# Editing a minibinder against an Abi family protein

The target is an Abi family protein from Bacteroidaceae.

Target sequence: MNSMKKAYTIDQQIARLKSNGMTFDDEEKAKEILLDVGYYRLGFYSFPYEIKFPCLEHRDHQLKPGTTFKSVYDLYEFDTRLRRLLLNALDRIEVNIRTKLIYNISLKYIDDPCWFVNRKYVASKFVNDFEEQVYAVMRKNPIIQRHHANHPGIYAPAWKTIEFMTIGNIILHYMIR

Starting minibinder: MFFDFDELRELVRNSSPPEFREVISELEENRDDPAYRFVIEVLAAAAKDEDPEIYRRLEKILS

Predicted structure:
């Protein structure tokens, strides 16, 4: 955000929005929303209602007739829900890839719960560096800490450990070979 | 403006029709709102090569 802009009180923010043509059904609710969300963040959602939209040059911030604060806030809320859907979809894709990789590799090495550091299947250089470059950060995870409280000196088995590896490390060191 | 275009393409590619149903319903309810029409146009462009069913639904809303 541009730090050169003047600070406005909430009452001044509402007055400025009104001067741009925005109408309000419930000013007290609008004050709450401005405090919670922020004047500049809501401003991104006013842009599609500007008369000059989608022009970015010399914006005068004048709004189309009938533009309400509620419409702008509803658009912000819609965008928030859409972002959560996107994040959920990306999380499911990553989980699905991990699940399939773990399943297929675990079937291949069913008798070795620590196949991911077994030199029969994994490059010796990666195994030598595994503790420092991969596992050390996992030791901070409460799930991994619980394993080591019960089994000191033994790596957590593949089904725990691979969950916390980056997808890049899984692909580079376990699939390409 | 709200989203990176590549993020929208990934959303369309990896969302099923049931997950997108609420989004499409809200866009349709607000089809006369100029901000929502812009969102429909951008999402339709993102869907064009990713999901023909979503693309056709969004174009129908715009028509």
């Amino acid at each position: 955000m541009n730090s050169m802009k003047k600070a406005y009180t909430i009452d001044q923010q509402i007055a400025r929005l009104k001067s741009n043509g925005m109408t309000f059904d419930d000013e007290e609710k609008a004050k709450e929303i401005l405090l919670d969300v922020g004047y500049y963040r809501l401003g991104f959602y006013s842009f599609p209602y500007e008369i000059k939209f989608p022009c970015l040059e010399h914006r005068d911030h004048q709004l189309k007739p009938g533009t309400t604060f509620k419409s702008v806030y509803d658009l912000y809320e819609f965008d928030t829900r859409l972002r959560r859907l996107l994040l959920n979809a990306l999380d499911r894709i990553e989980v699905n890839i991990r699940t399939k990789l773990i399943y297929n590799i675990s079937l291949k090495y069913i008798d070795d719960p620590c196949w991911f550091v077994n030199r029969k299947y994994v490059a010796s250089k990666f195994v030598n560096d595994f503790e420092e470059q991969v596992y050390a950060v996992m030791r901070k995870n409460p799930i991994i800490q619980r394993h080591h409280a019960n089994h000191p000196g033994i790596y957590a088995p593949a089904w725990k450990t691979i969950e916390f590896m980056t997808i890049g490390n899984i692909i580079l060191h376990y699939m390409i070979r | 403006m709200f989203f990176d275009f590549d993020e929208l393409r990934e959303l369309v590619r990896n969302s099923s029709p049931p997950e997108f149903r609420e989004v499409i319903s809200e866009l349709e309810e607000n089809r006369d709102d100029p901000a929502y029409r812009f969102v429909i146009e951008v999402l339709a462009a993102a869907a064009k090569d990713e999901d023909p069913e979503i693309y056709r639904r969004l174009e129908k809303i715009l028509s």

The structures and every change in binding described here come from computation, not measurement.

## The binder's N-terminus and its neighbours

Round 1 tries A35S in the binder's third helix. The starting design has no reliable placement on the target, so A35 has no known partners. The variant scores below the start and is dropped. Its placement is also uncertain, leaving no contacts to explain the result.

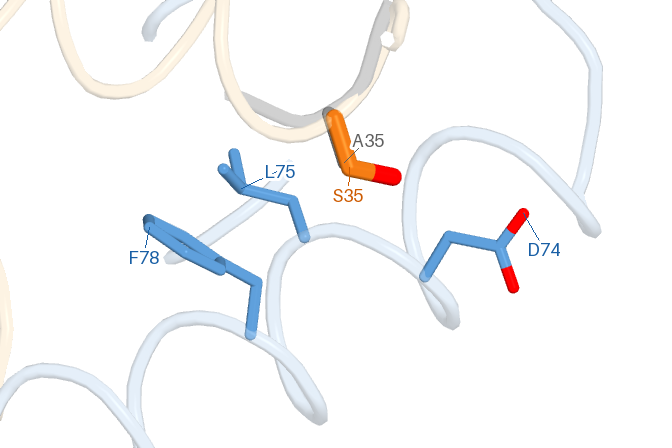
A35S near target D74, L75 and F78, with the old binder laid onto the new pose (old side chain gray, new one orange, target residues blue). Each close-up shows one of several predicted models, with close polar atoms joined by dashes; a bond that most other predictions lack is treated as absent in the text.

Round 2 combines F2R, F20Q and F38M, replacing three binder phenylalanines whose contacts are unknown. The set is predicted to impair binding, and the pose stays unsettled. Losing so much aromatic surface may be costly, but no single edit can be blamed.

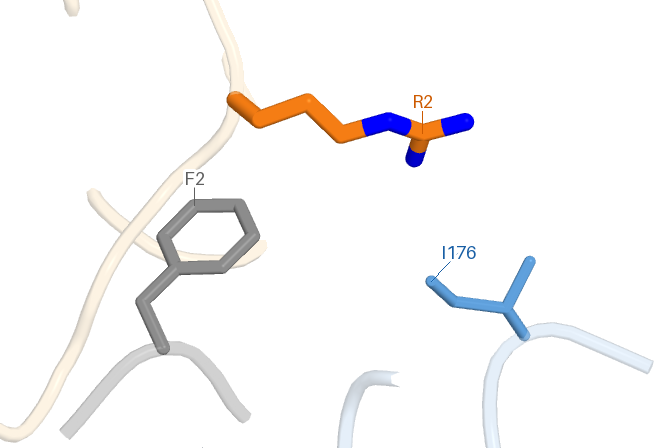
F2R and target I176, with the old binder laid onto the new pose.

Round 3 makes F2N alone, in the binder's N-terminal loop, again with no known contacts to go on. It scores below the start and yields no dependable pose. A small polar amide may be a poor substitute for the hydrophobic ring.

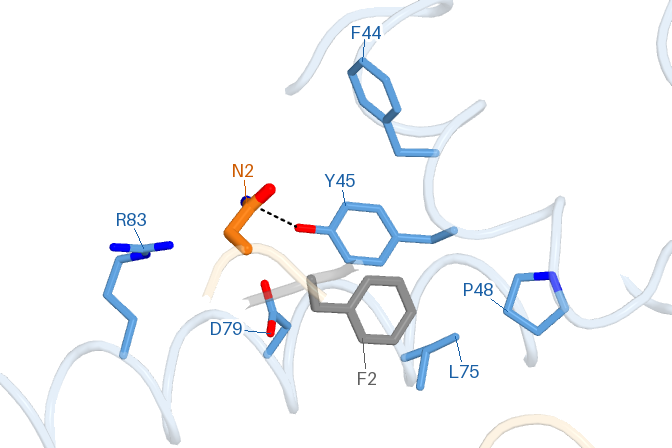
F2N with target F44, Y45, P48, L75, D79 and R83.

Round 4 moves one residue along with F3L, replacing another ring without established partners. Predicted binding improves, making this the best design so far. The binder now has a credible pose, with L3 against target L82 and R83. Leucine stays hydrophobic and may fit there more easily than a rigid ring.

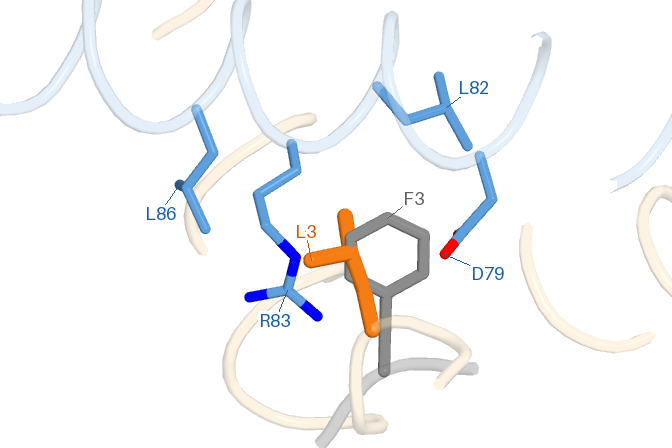
F3L with target D79, L82, R83 and L86.

## The rim, from target F44 to I93

Round 5 tries N14D in the first helix, where binder N14 rests on target I93 and hydrogen-bonds through its backbone to target R92. The edit scores below the best design so far, and the pose becomes uncertain. Aspartate has nearly the same shape, so the likely problem is a charge beside hydrophobic I93.

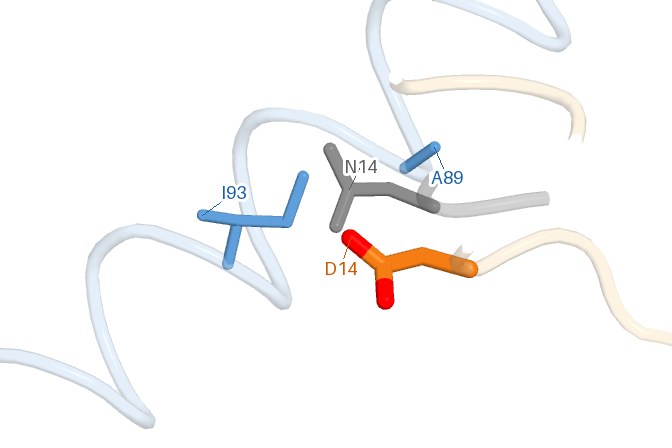
N14D with target A89 and I93.

Round 6 pairs M1G with Y36W. Binder M1 lies on target F44 and makes a backbone hydrogen bond to R83, while binder Y36 sits against target L75 and F78. The pair scores far below the best design so far, with no clear pose. Tryptophan may be too bulky here, though the edits aren't tested separately.

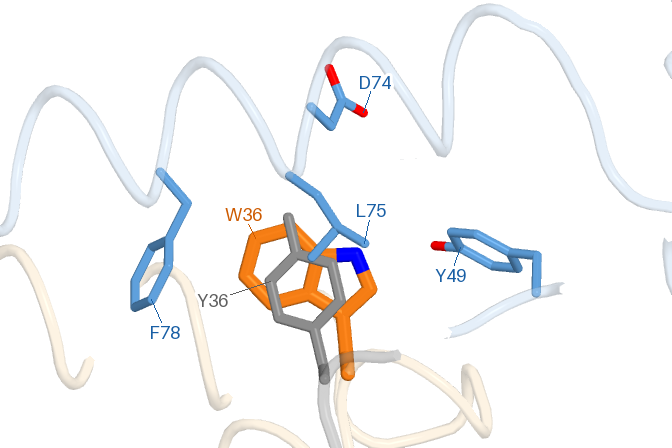
Y36W with target Y49, D74, L75 and F78.

Round 7 takes M1G again, now with S15T and A35G. Besides M1's contacts with target F44 and R83, this involves binder S15, which grazes target R92, and binder A35, which rests on target P48 and Y49. The trio is predicted to improve binding, and all three edits are kept.

The new residues make only light contact: G1 with target R83, T15 with L85 and A89, and G35 with P48, Y49 and L75. Binder F38 gains packing on target P48, while binder L3 loses its packing and N14 its hydrogen bond. Trimming side chains may let the binder settle differently, but the credit is shared. Since M1G is tolerated here, Y36W becomes the likelier culprit in round 6.

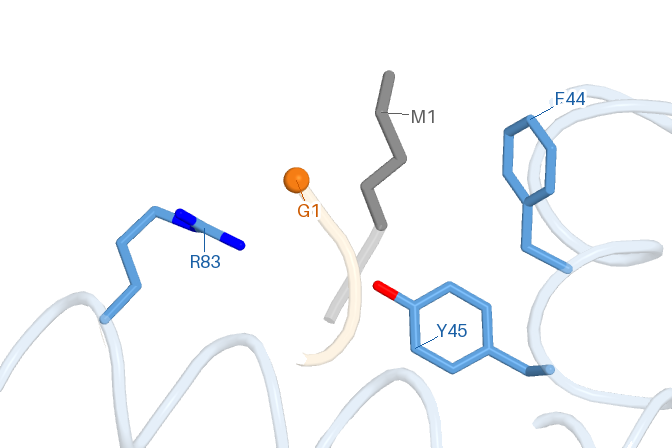
M1G with target F44, Y45 and R83.

Round 8 combines D33Q and G35Y. Binder D33 packs against and hydrogen-bonds to target Y49, and binder G35 just brushes target P48, Y49 and L75. Predicted binding falls sharply, and the pose is no longer reliable. Tyrosine may crowd a spot suited to glycine, or glutamine may misplace the hydrogen bond.

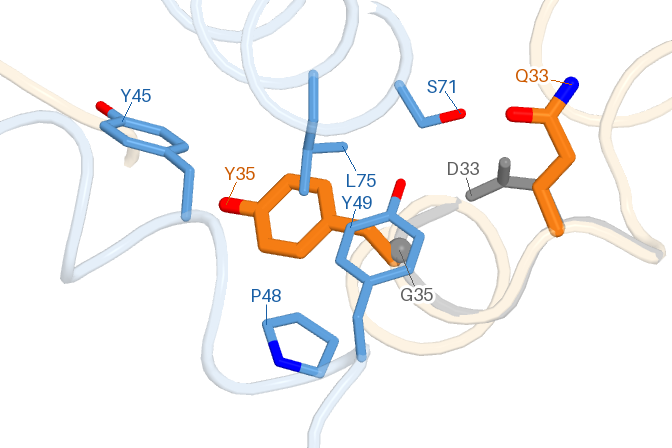
G35Y and D33Q, laid onto the earlier design's pose, with target Y45, P48, Y49, S71 and L75.

Round 9 makes F38V, shrinking a third-helix binder residue that lies on target P48 and F53. It scores above the best design so far and is carried forward. V38 keeps both partners, and binder Y36 gains a hydrogen bond to the backbone of target D74. The compact side chain probably lets the helix seat better.

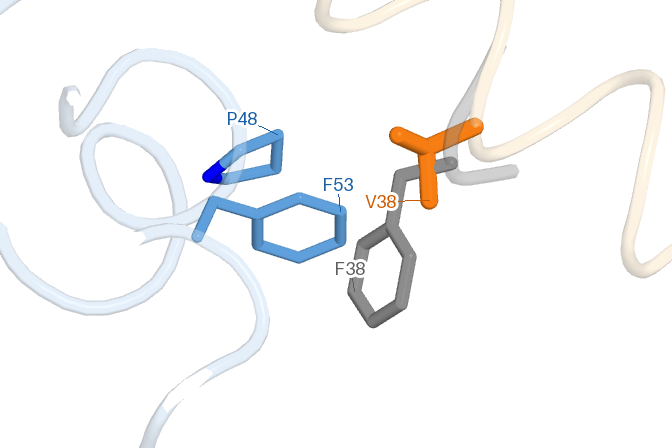
F38V with target P48 and F53.

Round 10 tests E19A in the second helix. Binder E19 forms a salt bridge with target R92 and leans on target L85. The edit is predicted to impair binding severely, and no trustworthy pose remains. Alanine gives up both charge and reach, and the combined loss probably matters.

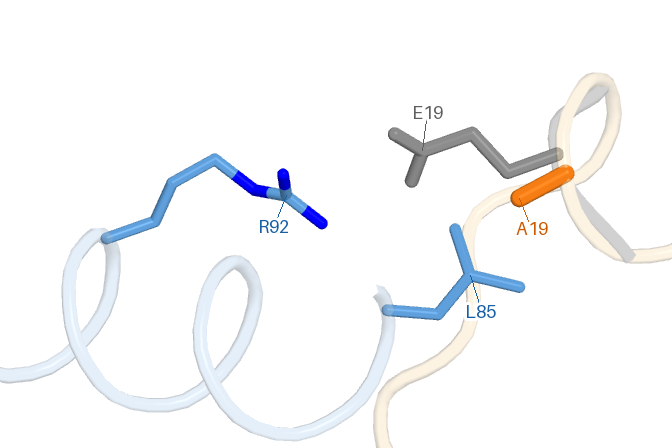
E19A, laid onto the earlier design's pose, with target L85 and R92.

Round 11 tries F2L, where the binder's ring nestles against target Y45, P48 and L75. This scores below the best design so far. L2 keeps Y45 and meets target D79, but misses P48 and L75. Phenylalanine seems to span this hydrophobic patch better.

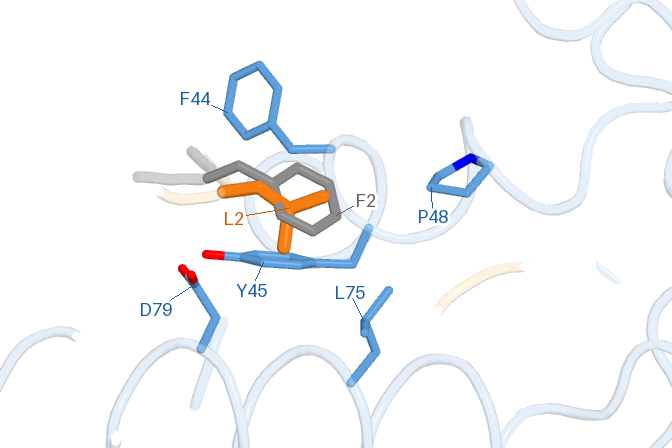
F2L with target F44, Y45, P48, L75 and D79.

Round 12 makes D33Y on its own. In the loop before the third helix, binder D33 packs on target Y49 and now hydrogen-bonds to both Y49 and S71. The variant scores far lower and has no dependable placement. A short carboxylate can accept bonds from both hydroxyls, an arrangement that tyrosine, like the longer glutamine, probably cannot reproduce.

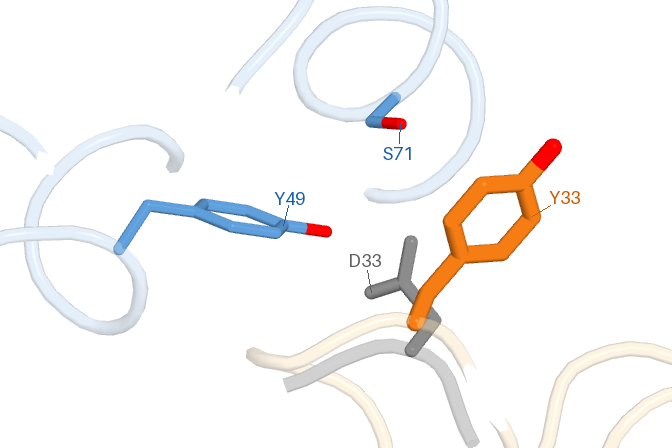
D33Y, laid onto the earlier design's pose, with target Y49 and S71.

## The target's leucines: L82, L85 and L86

Round 13 brings E7D and L11D to the first helix. Binder E7 forms a salt bridge with target R83 and touches L86, while binder L11 sits on target L82, L85 and L86. Predicted binding drops steeply, and the pose is lost. Burying a charge among three leucines is the likeliest cause, although E7D may contribute.

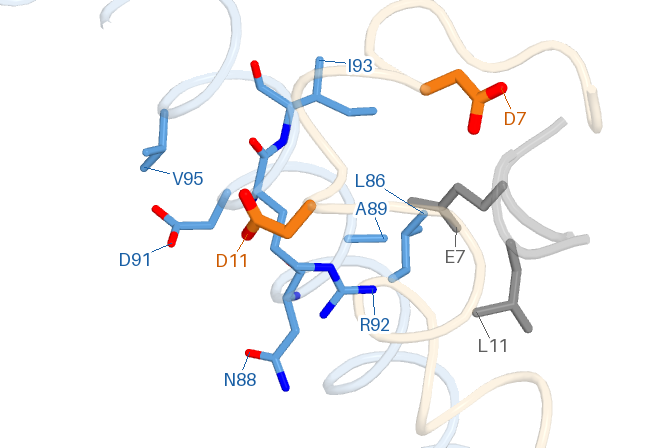
L11D and E7D, laid onto the earlier design's pose, with target residues including L86, A89, R92 and I93.

Round 14 combines L3R, L11I and S16M. Binder L3 is again packed on target L82 and R83, with a backbone hydrogen bond to D79. Binder L11 covers the three leucines, and S16 has no lasting contact. The set scores far below the best design so far, without a convincing pose. Arginine beside target R83 could be repelled, and isoleucine's branching could spoil the packing, but the effects can't be separated.

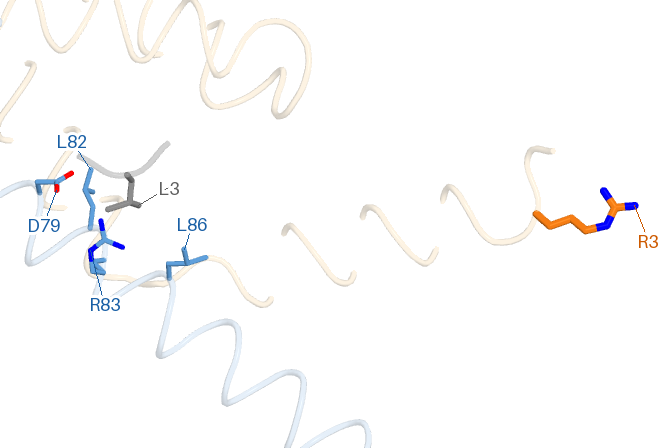
L3R, laid onto the earlier design's pose, with target D79, L82, R83 and L86.

Round 15 pairs E7S with E10I. Binder E7 holds the salt bridge to target R83 and lies against L86, which binder E10 only skims. Together the edits are predicted to improve binding, and both join the best design so far.

I10 now packs on target L86, while S7 only grazes it and the salt bridge is gone. Binder N14 regains its bond to target R92, and binder V39 reaches target F78. Replacing two charges near a leucine, one with a hydrophobic side chain, plausibly outweighs the lost bridge.

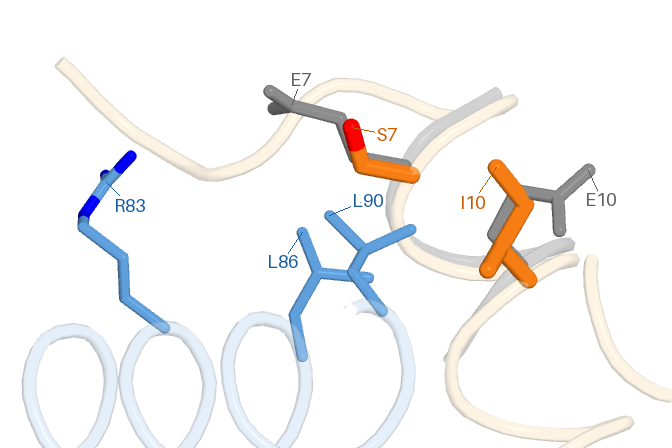
E7S and E10I with target R83, L86 and L90.

## The target's L75 and the surface around it

Round 16 tries L8A, Y36F and E41R. Binder L8 lightly touches target L82, and E41 has no steady partner. Binder Y36 packs on target L75 and F78 and hydrogen-bonds to the backbone of D74. The variant scores about level with the best design so far and is not adopted.

F36 packs on target D74, L75 and F78 without the hydrogen bond, while A8 and R41 make no lasting contact. Binder S7 and I10 gain packing on target L86 and L90, respectively. Binder L3 loses its hold on target D79 and R83, and binder E19 loses its salt bridge. These shifts may cancel out.

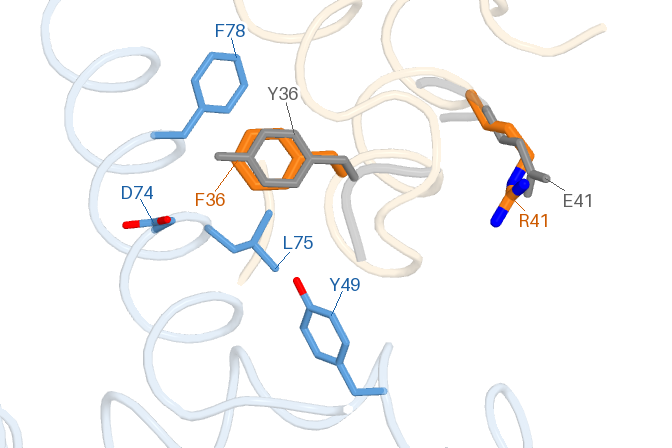
Y36F and E41R with target Y49, D74, L75 and F78.

Round 17 combines F2M and S16P. Binder F2 spans target Y45, P48 and L75, and binder S16 now brushes target R92. Predicted binding is essentially unchanged, so neither edit is kept.

Like leucine before it, M2 touches only target Y45 and D79. Binder P16 packs on target R92 and binder N14 reaches A89, while binder V39 leaves target F78. The gains may offset the missing ring, or flexible methionine may simply fit better than leucine.

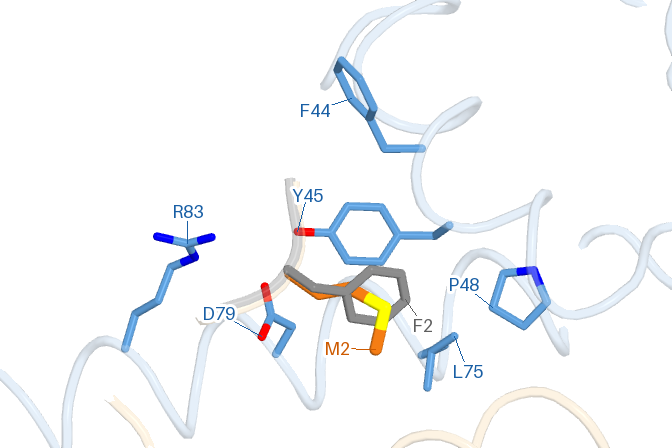
F2M with target F44, Y45, P48, L75, D79 and R83.

Round 18 joins F2M and Y36F with N14H. Binder F2 and Y36 start with the contacts just described, and binder N14 touches target I93 and bonds through its backbone to R92. The score is again comparable, and the best design so far stands.

H14 keeps both contacts, suggesting that a largely neutral side chain suits this spot. M2 and F36 behave as before. Binder I10 gains target L90, while L3's backbone bond and E19's salt bridge disappear. That bridge alone therefore seems unlikely to explain the cost of E19A.

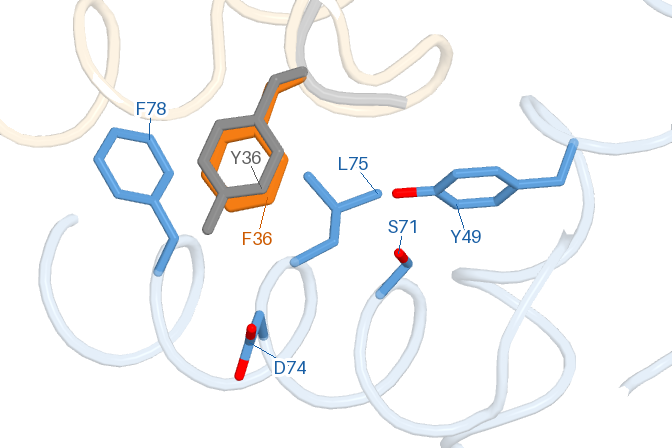
Y36F with target Y49, S71, D74, L75 and F78.

## The whole interface

The overall best is the round 15 design, carrying M1G, F3L, E7S, E10I, S15T, A35G and F38V. It scores far above the start and has a confidently predicted interface.

Final sequence: GFLDFDSLRILVRNTSPPEFREVISELEENRDDPGYRVVIEVLAAAAKDEDPEIYRRLEKILS

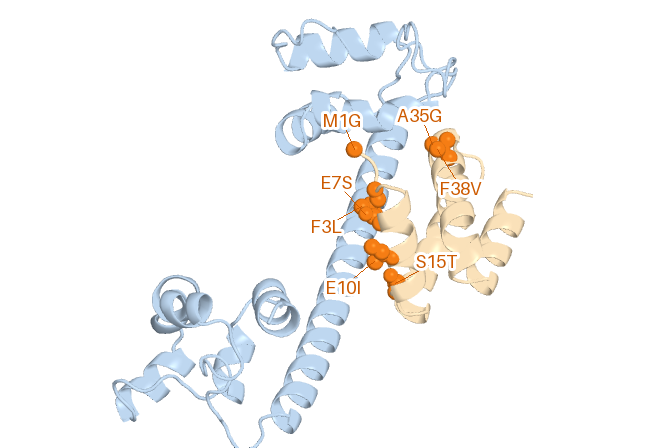
The whole final complex, with the target pale blue, the binder pale orange and side chains that differ from the start as orange spheres.

The predictions favor a hydrophobic centre over target F78, L82, L85 and L86. Binder L3, I10 and L11 cover the leucines, while V23, L27, Y36 and V39 gather around F78. Of these, V23, L27 and V39 were never edited, so their preferences are untested.

Near target P48, size appears to matter. Phenylalanine at binder position 2 reaches the most of this patch, position 38 does better with valine than phenylalanine, and position 35 seems to suit glycine. Binder position 36 takes a six-membered aromatic ring, and its hydroxyl appears optional.

At the edges, the predictions favor keeping binder D33 against target Y49 and S71, binder E19 against target L85 and R92, and a neutral residue at binder position 14. Binder E26 adds an untested salt bridge to target R81, whereas the bridge from position 7 appears expendable.

The clearest things to avoid are tyrosine at binder position 33, alanine at 19, aspartate at 14, and asparagine or leucine at 2. Charges at 3 or 11, tyrosine at 35 and tryptophan at 36 also look unfavorable in the predictions, though each was tried only alongside other edits.